The target was UPF0251 protein E3J35_00775, from Archaea.

Target sequence: MPGGRRRRGRYRGRRWITEIPDQTFFQPRGLTPWQTNVITITLEELEALRLVDFQGHEQEDAAALMGVSRKTLWNDLKSARKKVATALIKGYAIQIEGGNYALRGEVW

Starting antibody Fv, with the heavy chain (HC) and light chain (LC) each numbered sequentially: VH: EVKLVESGGGLVAPGGSLKLSCAASGFTYTPLIISWVRQTPEKRLEWVAYIESHRNKKYYPDTVKGRFTISRDNAKNTLYLQMSSLKSEDTAIYYCIRNYDNNAYWGQGTTLTVSS VL: DVLMTQTPLSLPVSLGDQASISCRSSQTLLNKYGINQVEWYLQKPGQSPKLLIYRASNRASGVPDRFSGSGSGTDFTLKISRVEAEDLGVYYCFQPLQDPPTFGGGTKLEIK

Co-folded model of the target and the binder:
Amino acid sequence: MPGGRRRRGRYRGRRWITEIPDQTFFQPRGLTPWQTNVITITLEELEALRLVDFQGHEQEDAAALMGVSRKTLWNDLKSARKKVATALIKGYAIQIEGGNYALRGEVW
Amino acid sequence: EVKLVESGGGLVAPGGSLKLSCAASGFTYTPLIISWVRQTPEKRLEWVAYIESHRNKKYYPDTVKGRFTISRDNAKNTLYLQMSSLKSEDTAIYYCIRNYDNNAYWGQGTTLTVSS
Amino acid sequence: DVLMTQTPLSLPVSLGDQASISCRSSQTLLNKYGINQVEWYLQKPGQSPKLLIYRASNRASGVPDRFSGSGSGTDFTLKISRVEAEDLGVYYCFQPLQDPPTFGGGTKLEIK
């Protein structure tokens, strides 16, 4: 069906995302502020994880939902996966913030 | 190769002002807080100020409160310490510090001398 | 402020000796998760301080196993099993648990 695909092309690099999460900071217990390192995951990186790893979409479909190329989705996903793994292995905090995005429902 | 480089120290008269800088490089991840610590001529270490890397929460001990201001520029990966109303007891080597990867990194220090 | 009291102030040793440095805090440094928040630093002559021990007993990366930390609550000890020339300098304990973070006064480890 050719009619269901639409690019949100008014600005380059912006990604469509499902929602902004209620919780944006995650940290291990027992650390002082002095011992805490922070990894920033952007909203588009989180969306890549949501669509592919949480919801199980194929990468092509996730890219279409985000309004980006499959290569761009793959780069965001790879970055997000590495950041999560690093945080778990090294005991770092995760901050979710930033990025260039728009909410998928807002243009309706 | 993480690196911290302090600069801006010098000789200042009592009551004077000076701004210190600390450039950071090689850090893949940011500590929650970034700090200035000083070492007096008697070799005592004293925490001077800290700032959170993601919001503007700052802390100063009473000895410098109202006279010193910590700030940061995340785009330049640089920490600052604006000092005013300087006293002879502020004479020290000033270090910036980051905790990173279960270690603590200190720069080489920059020396402030407050003398008439 | 949490007072960190180190003893001795000066510790003369012969190379190969065991050395022991005490740090006592005016308040408990055991946090609500059961972790003792004490660090030990070594400052060698002409250098900035370097972390040796964090959370009372964990060696920082690159620190030889002849260094060990122990203690709980308000009473902490750094031990060096066999002192080498590169171990000489001033040792500081440090608490990052309570604001302001505070250092001990230092213990100078020097040749007899």

All structures and binding effects here were model predictions, and experiments might show otherwise.

## Candidate 1

LC R55Y and LC L97I together left predicted affinity about level. The tyrosine rested against target Q35, which the arginine had only grazed, while LC position 97 lost a faint contact with target T32. Nearby, LC Q37 gained a hydrogen bond to target T32, but LC bonds to target G30 and Q35 disappeared. Gains and losses may have offset each other, and the starting Fv remained the working design.

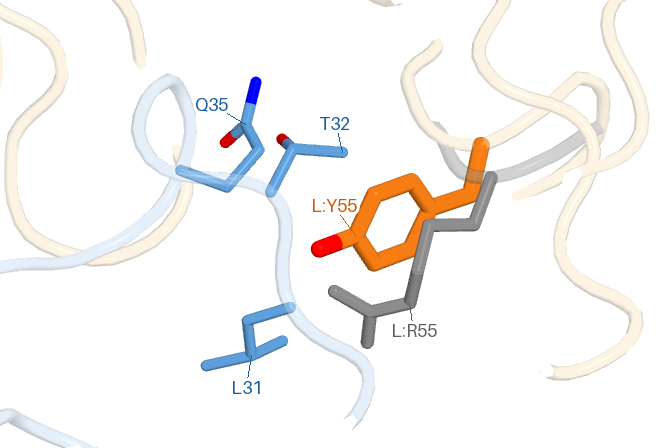
LC R55Y is shown with the old side chain in gray, the new one in orange, and target L31, T32 and Q35 in blue. Dashes in these pictures mark polar contacts in a single prediction; the text counts only contacts that most of the models share.

## Candidate 2

With HC N99G, in CDR-H3, predicted affinity rose. The asparagine had lain against target W34 and hydrogen-bonded to its backbone. Glycine gave up those contacts but kept a backbone bond to target N37, which HC Y29 and T30 now also reached. Removing the side chain probably let the HC loops settle around target N37, outweighing some lost LC contacts with target G30. This became the working design.

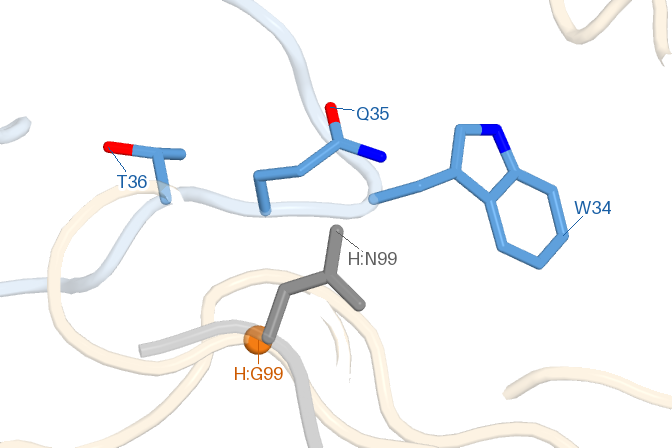
HC N99G is shown with target W34, Q35 and T36.

## Candidate 3

HC L32F, in CDR-H1, scored below the working design and was dropped. Leucine had nestled among target F25, L31, P33, T36 and V38, with a main-chain hydrogen bond to T36. With phenylalanine the pose shifted and the ring lay against target N37 and Y92, while HC Y29 lost much of its packing. The original site seemed to suit a branched aliphatic group better than a larger, rigid ring.

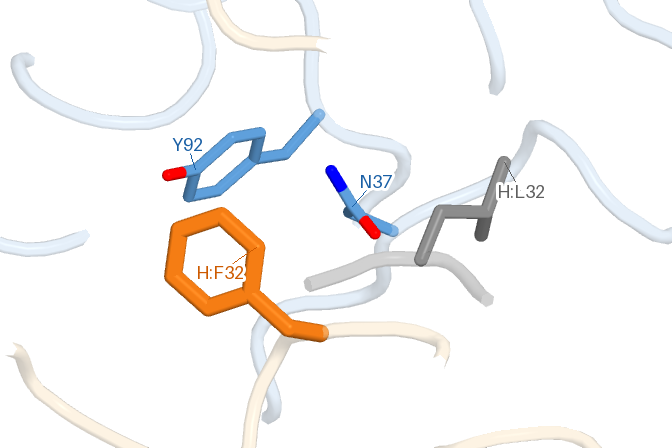
HC L32F appears beside target N37 and Y92, with the old binder laid onto the new pose.

## Candidate 4

The pair HC N102H and LC Y33D was superior by the score. In CDR-H3, the asparagine had only brushed target Q35 and K90, whereas the histidine made a main-chain hydrogen bond with Q35 and bonded to the backbone of K90. In CDR-L1, aspartate kept the tyrosine's contact with target R29 and added a salt bridge, a natural match for arginine's positive charge. Either replacement could have supplied the gain, and both were carried forward.

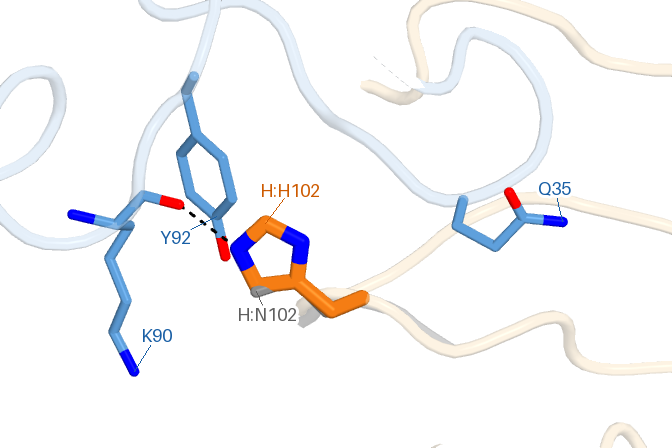
HC N102H is drawn with target Q35, K90 and Y92.

## Candidate 5

HC G99N restored the starting asparagine, and predicted affinity fell sharply. Its contacts with target W34 returned, as did LC contacts with target G30, but the backbones of HC positions 29, 30 and 99 all lost their hydrogen bonds to target N37. This suggested that enclosing target N37 was worth more than anything the asparagine brought back. The working design kept glycine.

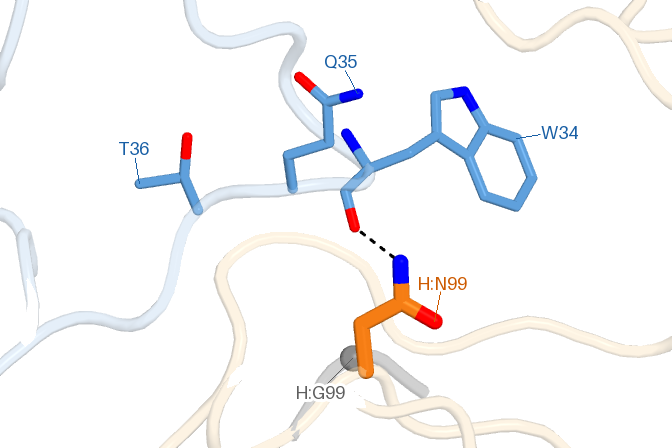
HC G99N is shown beside target W34, Q35 and T36.

## Candidate 6

HC Y50F, in CDR-H2, scored about the same as the working design. Both rings lay against target W34, so the tyrosine's hydroxyl group appeared to add little to this aromatic contact. Tyrosine was retained.

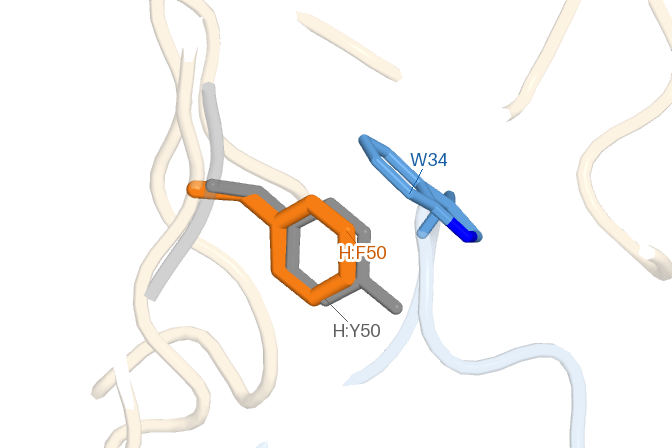
HC Y50F appears next to target W34.

## Candidate 7

Combining HC L32K with LC R55Y made the Fv far less likely to bind, by the model, and neither was kept. The complex could not be placed reliably, leaving no new contacts to compare. Lysine put a charge where leucine had filled a largely nonpolar site, while tyrosine removed an arginine that by now bonded to the backbone of target G30 and leaned on target T32. The lysine was a plausible cause, since LC R55Y had been tolerated in candidate 1, but the arginine had been less engaged then.

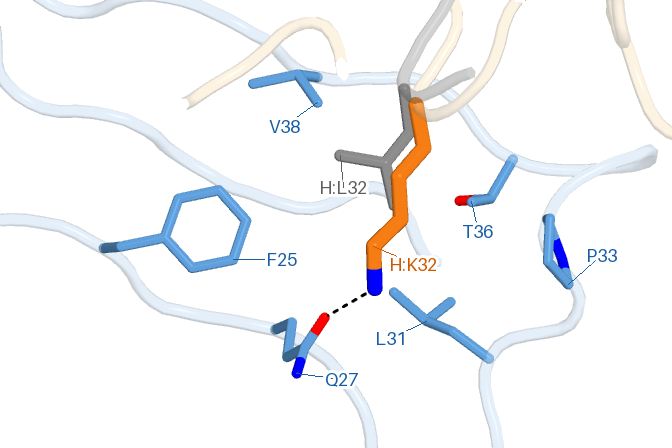
HC L32K is drawn with target F25, Q27, L31, P33, T36 and V38.

## Candidate 8

With HC Y29P and LC P96S, predicted affinity held roughly steady. The new proline in CDR-H1 preserved the tyrosine's contacts with target N37, I39 and Y92, though not T86, and the serine in CDR-L3 still met target W34. HC T30 and G99 lost their hydrogen bonds to target N37, but fresh packing around target N37 and Q35 may have compensated. The working design was unchanged.

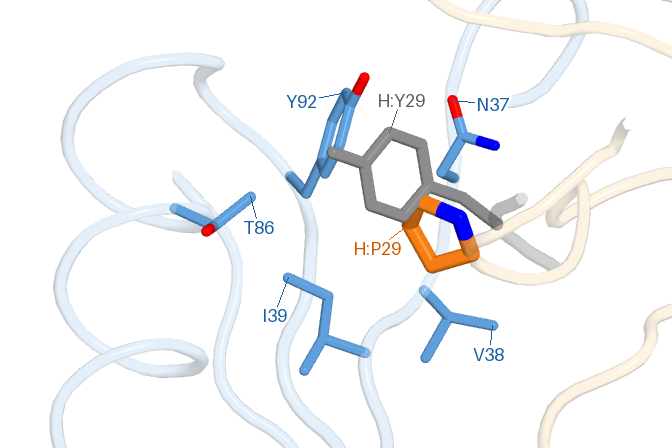
HC Y29P is shown with target N37, V38, I39, T86 and Y92.

## Candidate 9

HC P31I, in CDR-H1, was far inferior by the score. Proline had made only glancing contact with target T36, N37 and V38, and the variant gave no dependable binding geometry, so the contacts did not explain the loss. Proline restricts the backbone and may have held its neighbors, HC T30 and L32, in position for main-chain pairing with the target. It stayed in the working design.

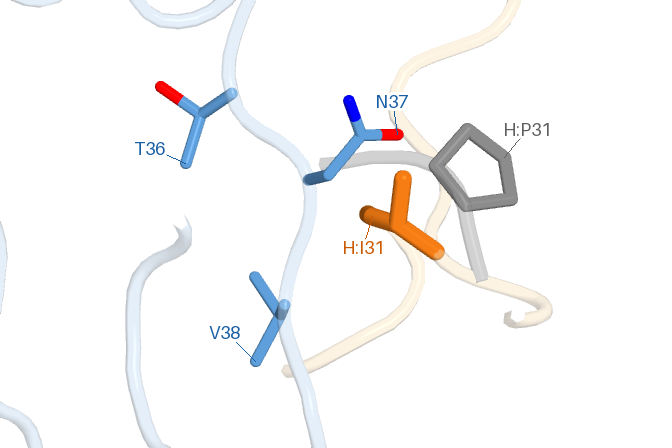
HC P31I appears alongside target T36, N37 and V38.

## Candidate 10

HC S53T with LC I35Y scored above the working design and took its place. In CDR-L1, isoleucine had reached only target G30, whereas tyrosine also covered target R29, whose long side chain can lie well against an aromatic ring. In CDR-H2, threonine just reached target V38, where serine had made no lasting contact. The tyrosine offered the clearer explanation, although neither replacement was tested alone.

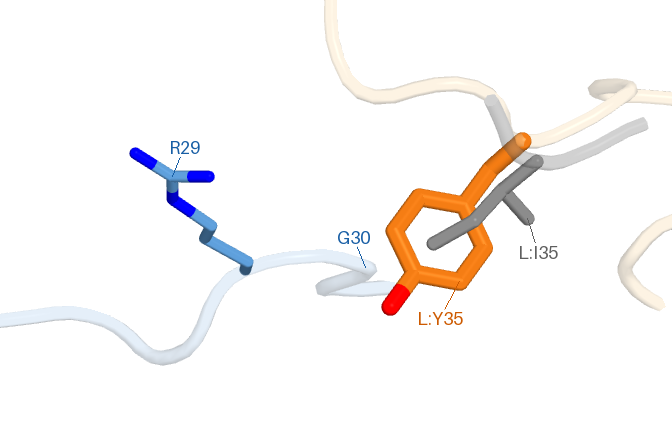
LC I35Y is drawn with target R29 and G30.

## Candidate 11

When HC I33M was paired with HC G99N, predicted affinity fell steeply, and both were discarded. Methionine met target P33 and W34 as isoleucine had. Asparagine again engaged target W34 and this time kept its backbone bond to target N37. However, HC Y29 lost its own bond to that residue, and HC Y100 and H102 lost their main-chain pairing with target Q35. Given candidate 5, the asparagine could have accounted for the fall by disturbing nearby backbone bonds, while the methionine's effect remained unknown.

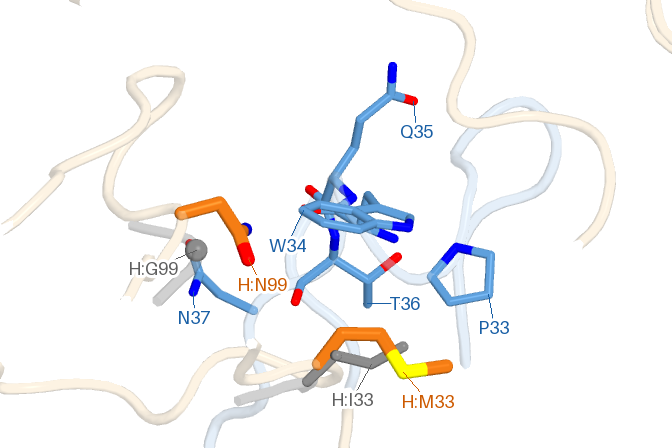
HC G99N and HC I33M are shown with target P33, W34, Q35, T36 and N37.

## Candidate 12

HC I33G together with LC Y35I scored far below the working design, which stayed as it was. HC I33 had offered a nonpolar surface to target P33 and W34, but glycine hardly reached P33 and no longer met W34. The LC replacement gave up packing on target R29. Elsewhere, HC Y100 lost its bond with target Q35, and LC Y54 and R55 came away from target T32. Thinner packing in both chains probably contributed.

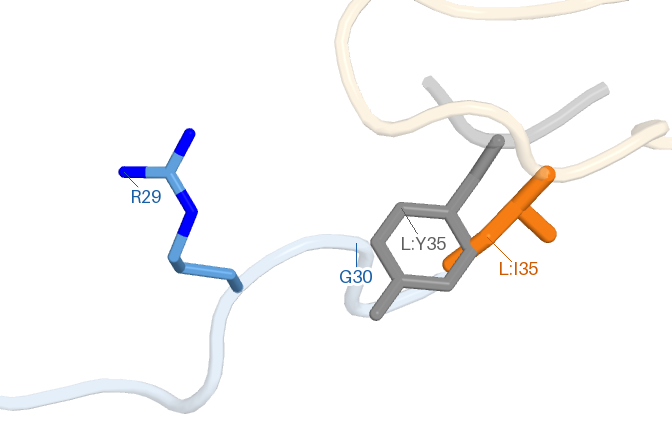
LC Y35I appears beside target R29 and G30.

## Candidate 13

LC F94D, in CDR-L3, left the Fv about as likely to bind, by the model. Phenylalanine had touched target W34, whereas aspartate made no consistent target contact, and LC Y54 picked up packing on target Q35. The ring seemed dispensable, perhaps because other binder residues still surrounded the tryptophan. The replacement was not adopted.

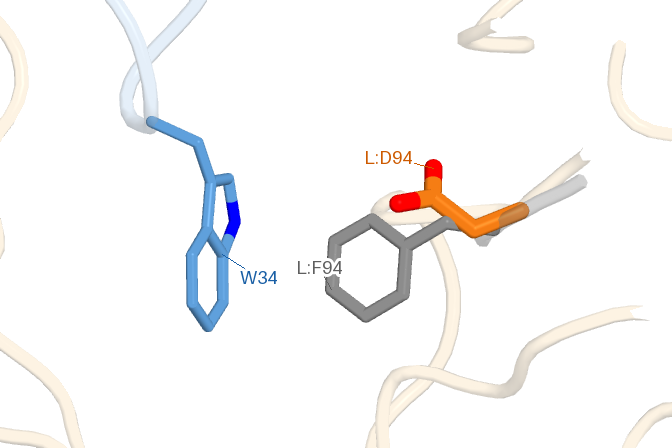
LC F94D is shown with target W34.

## Candidate 14

HC A104Q, in CDR-H3, was comparable to the working design by the score. Alanine had sat at the fringe of target W34 and Q35, and the longer glutamine formed a hydrogen bond to the backbone of W34. That bond may only have repaid the cost of ordering a flexible side chain and taking it out of water. Alanine was kept.

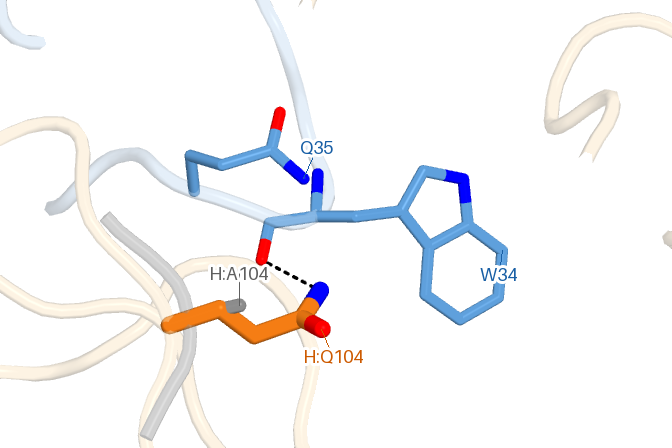
HC A104Q is drawn beside target W34 and Q35.

## Candidate 15

With HC Y100S and LC Y35I, the Fv was less likely to bind, by the model. The serine in CDR-H3 lost the tyrosine's main-chain bond with target Q35, and neighboring HC G99 lost its bond to target N37, hinting that the larger side chain had helped position the loop. The LC isoleucine again fell short of target R29. The two effects could not be separated, and neither replacement was carried forward.

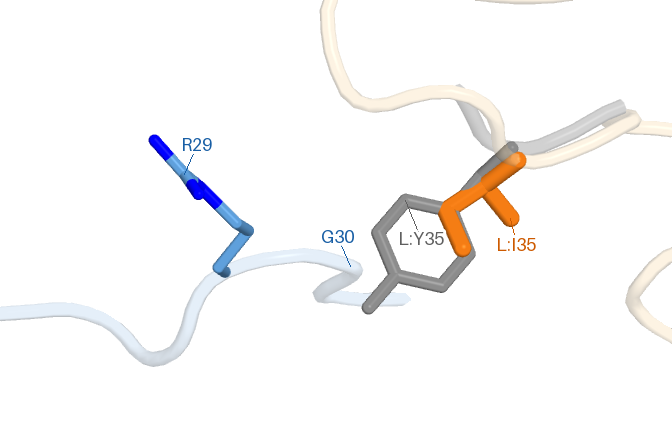
LC Y35I is shown with target R29 and G30.

## Candidate 16

HC T30F plus HC D101F was greatly inferior by the score and was set aside. The model found no trustworthy arrangement for this complex. HC T30 had made backbone hydrogen bonds to target N37 and V38, while HC D101 had formed a salt bridge with target K90 and hydrogen bonds to target N37 and Y92. Phenylalanine could not supply the aspartate's charge, and either ring might have crowded this polar patch, so neither could be singled out.

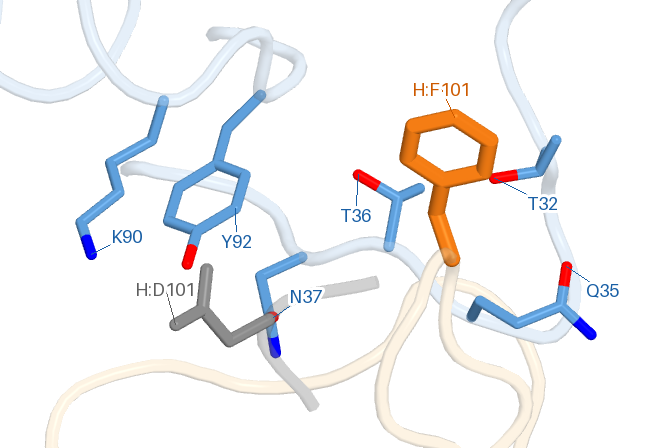
HC D101F appears with target T32, Q35, T36, N37, K90 and Y92, with the variant laid onto the earlier design's pose.

## The final design

The best design was candidate 10, which carried HC S53T, N99G and N102H together with LC Y33D and I35Y. It scored far above the starting Fv, and its interface was predicted with moderate confidence.

Final sequence: VH: EVKLVESGGGLVAPGGSLKLSCAASGFTYTPLIISWVRQTPEKRLEWVAYIETHRNKKYYPDTVKGRFTISRDNAKNTLYLQMSSLKSEDTAIYYCIRGYDHNAYWGQGTTLTVSS VL: DVLMTQTPLSLPVSLGDQASISCRSSQTLLNKDGYNQVEWYLQKPGQSPKLLIYRASNRASGVPDRFSGSGSGTDFTLKISRVEAEDLGVYYCFQPLQDPPTFGGGTKLEIK

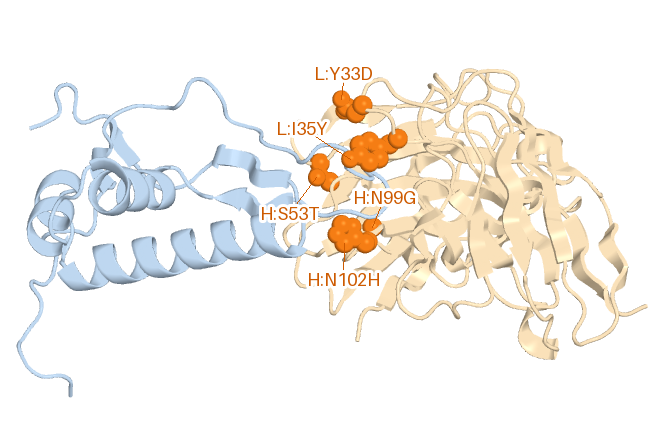
The whole final complex is shown with the target in pale blue, the binder in pale orange, and side chains that differ from the start as orange spheres.

## What the predictions favored

The predictions favored a binder that followed the target's loop from R29 to N37 and on to V38. Backbone hydrogen bonds from HC positions 29, 30, 32 and 99 to 102 held target Q35 through V38. Residues that seemed to shape these binder loops mattered greatly: glycine was preferred to asparagine at HC 99, and proline to isoleucine at HC 31.

Among side chains, the model favored leucine at HC 32, in the nonpolar site around target F25, P33 and V38. Other preferences rested on paired replacements and were less certain. These were a nonpolar group at HC 33 against target P33 and W34, tyrosine at HC 100, aspartate at HC 101 and histidine at HC 102 near target K90, and an acid at LC 33 with an aromatic ring at LC 35 beside target R29. HC 29, 50 and 104 and LC 94, 96 and 97 tolerated the replacements tried, without benefit.

The predictions argued against a bulky ring at HC 32 and, more tentatively, against a charge there, glycine at HC 33, and phenylalanines at HC 30 and 101. They also disfavored extra contact with target W34 or G30 when it came at the expense of backbone bonds to target Q35 or N37.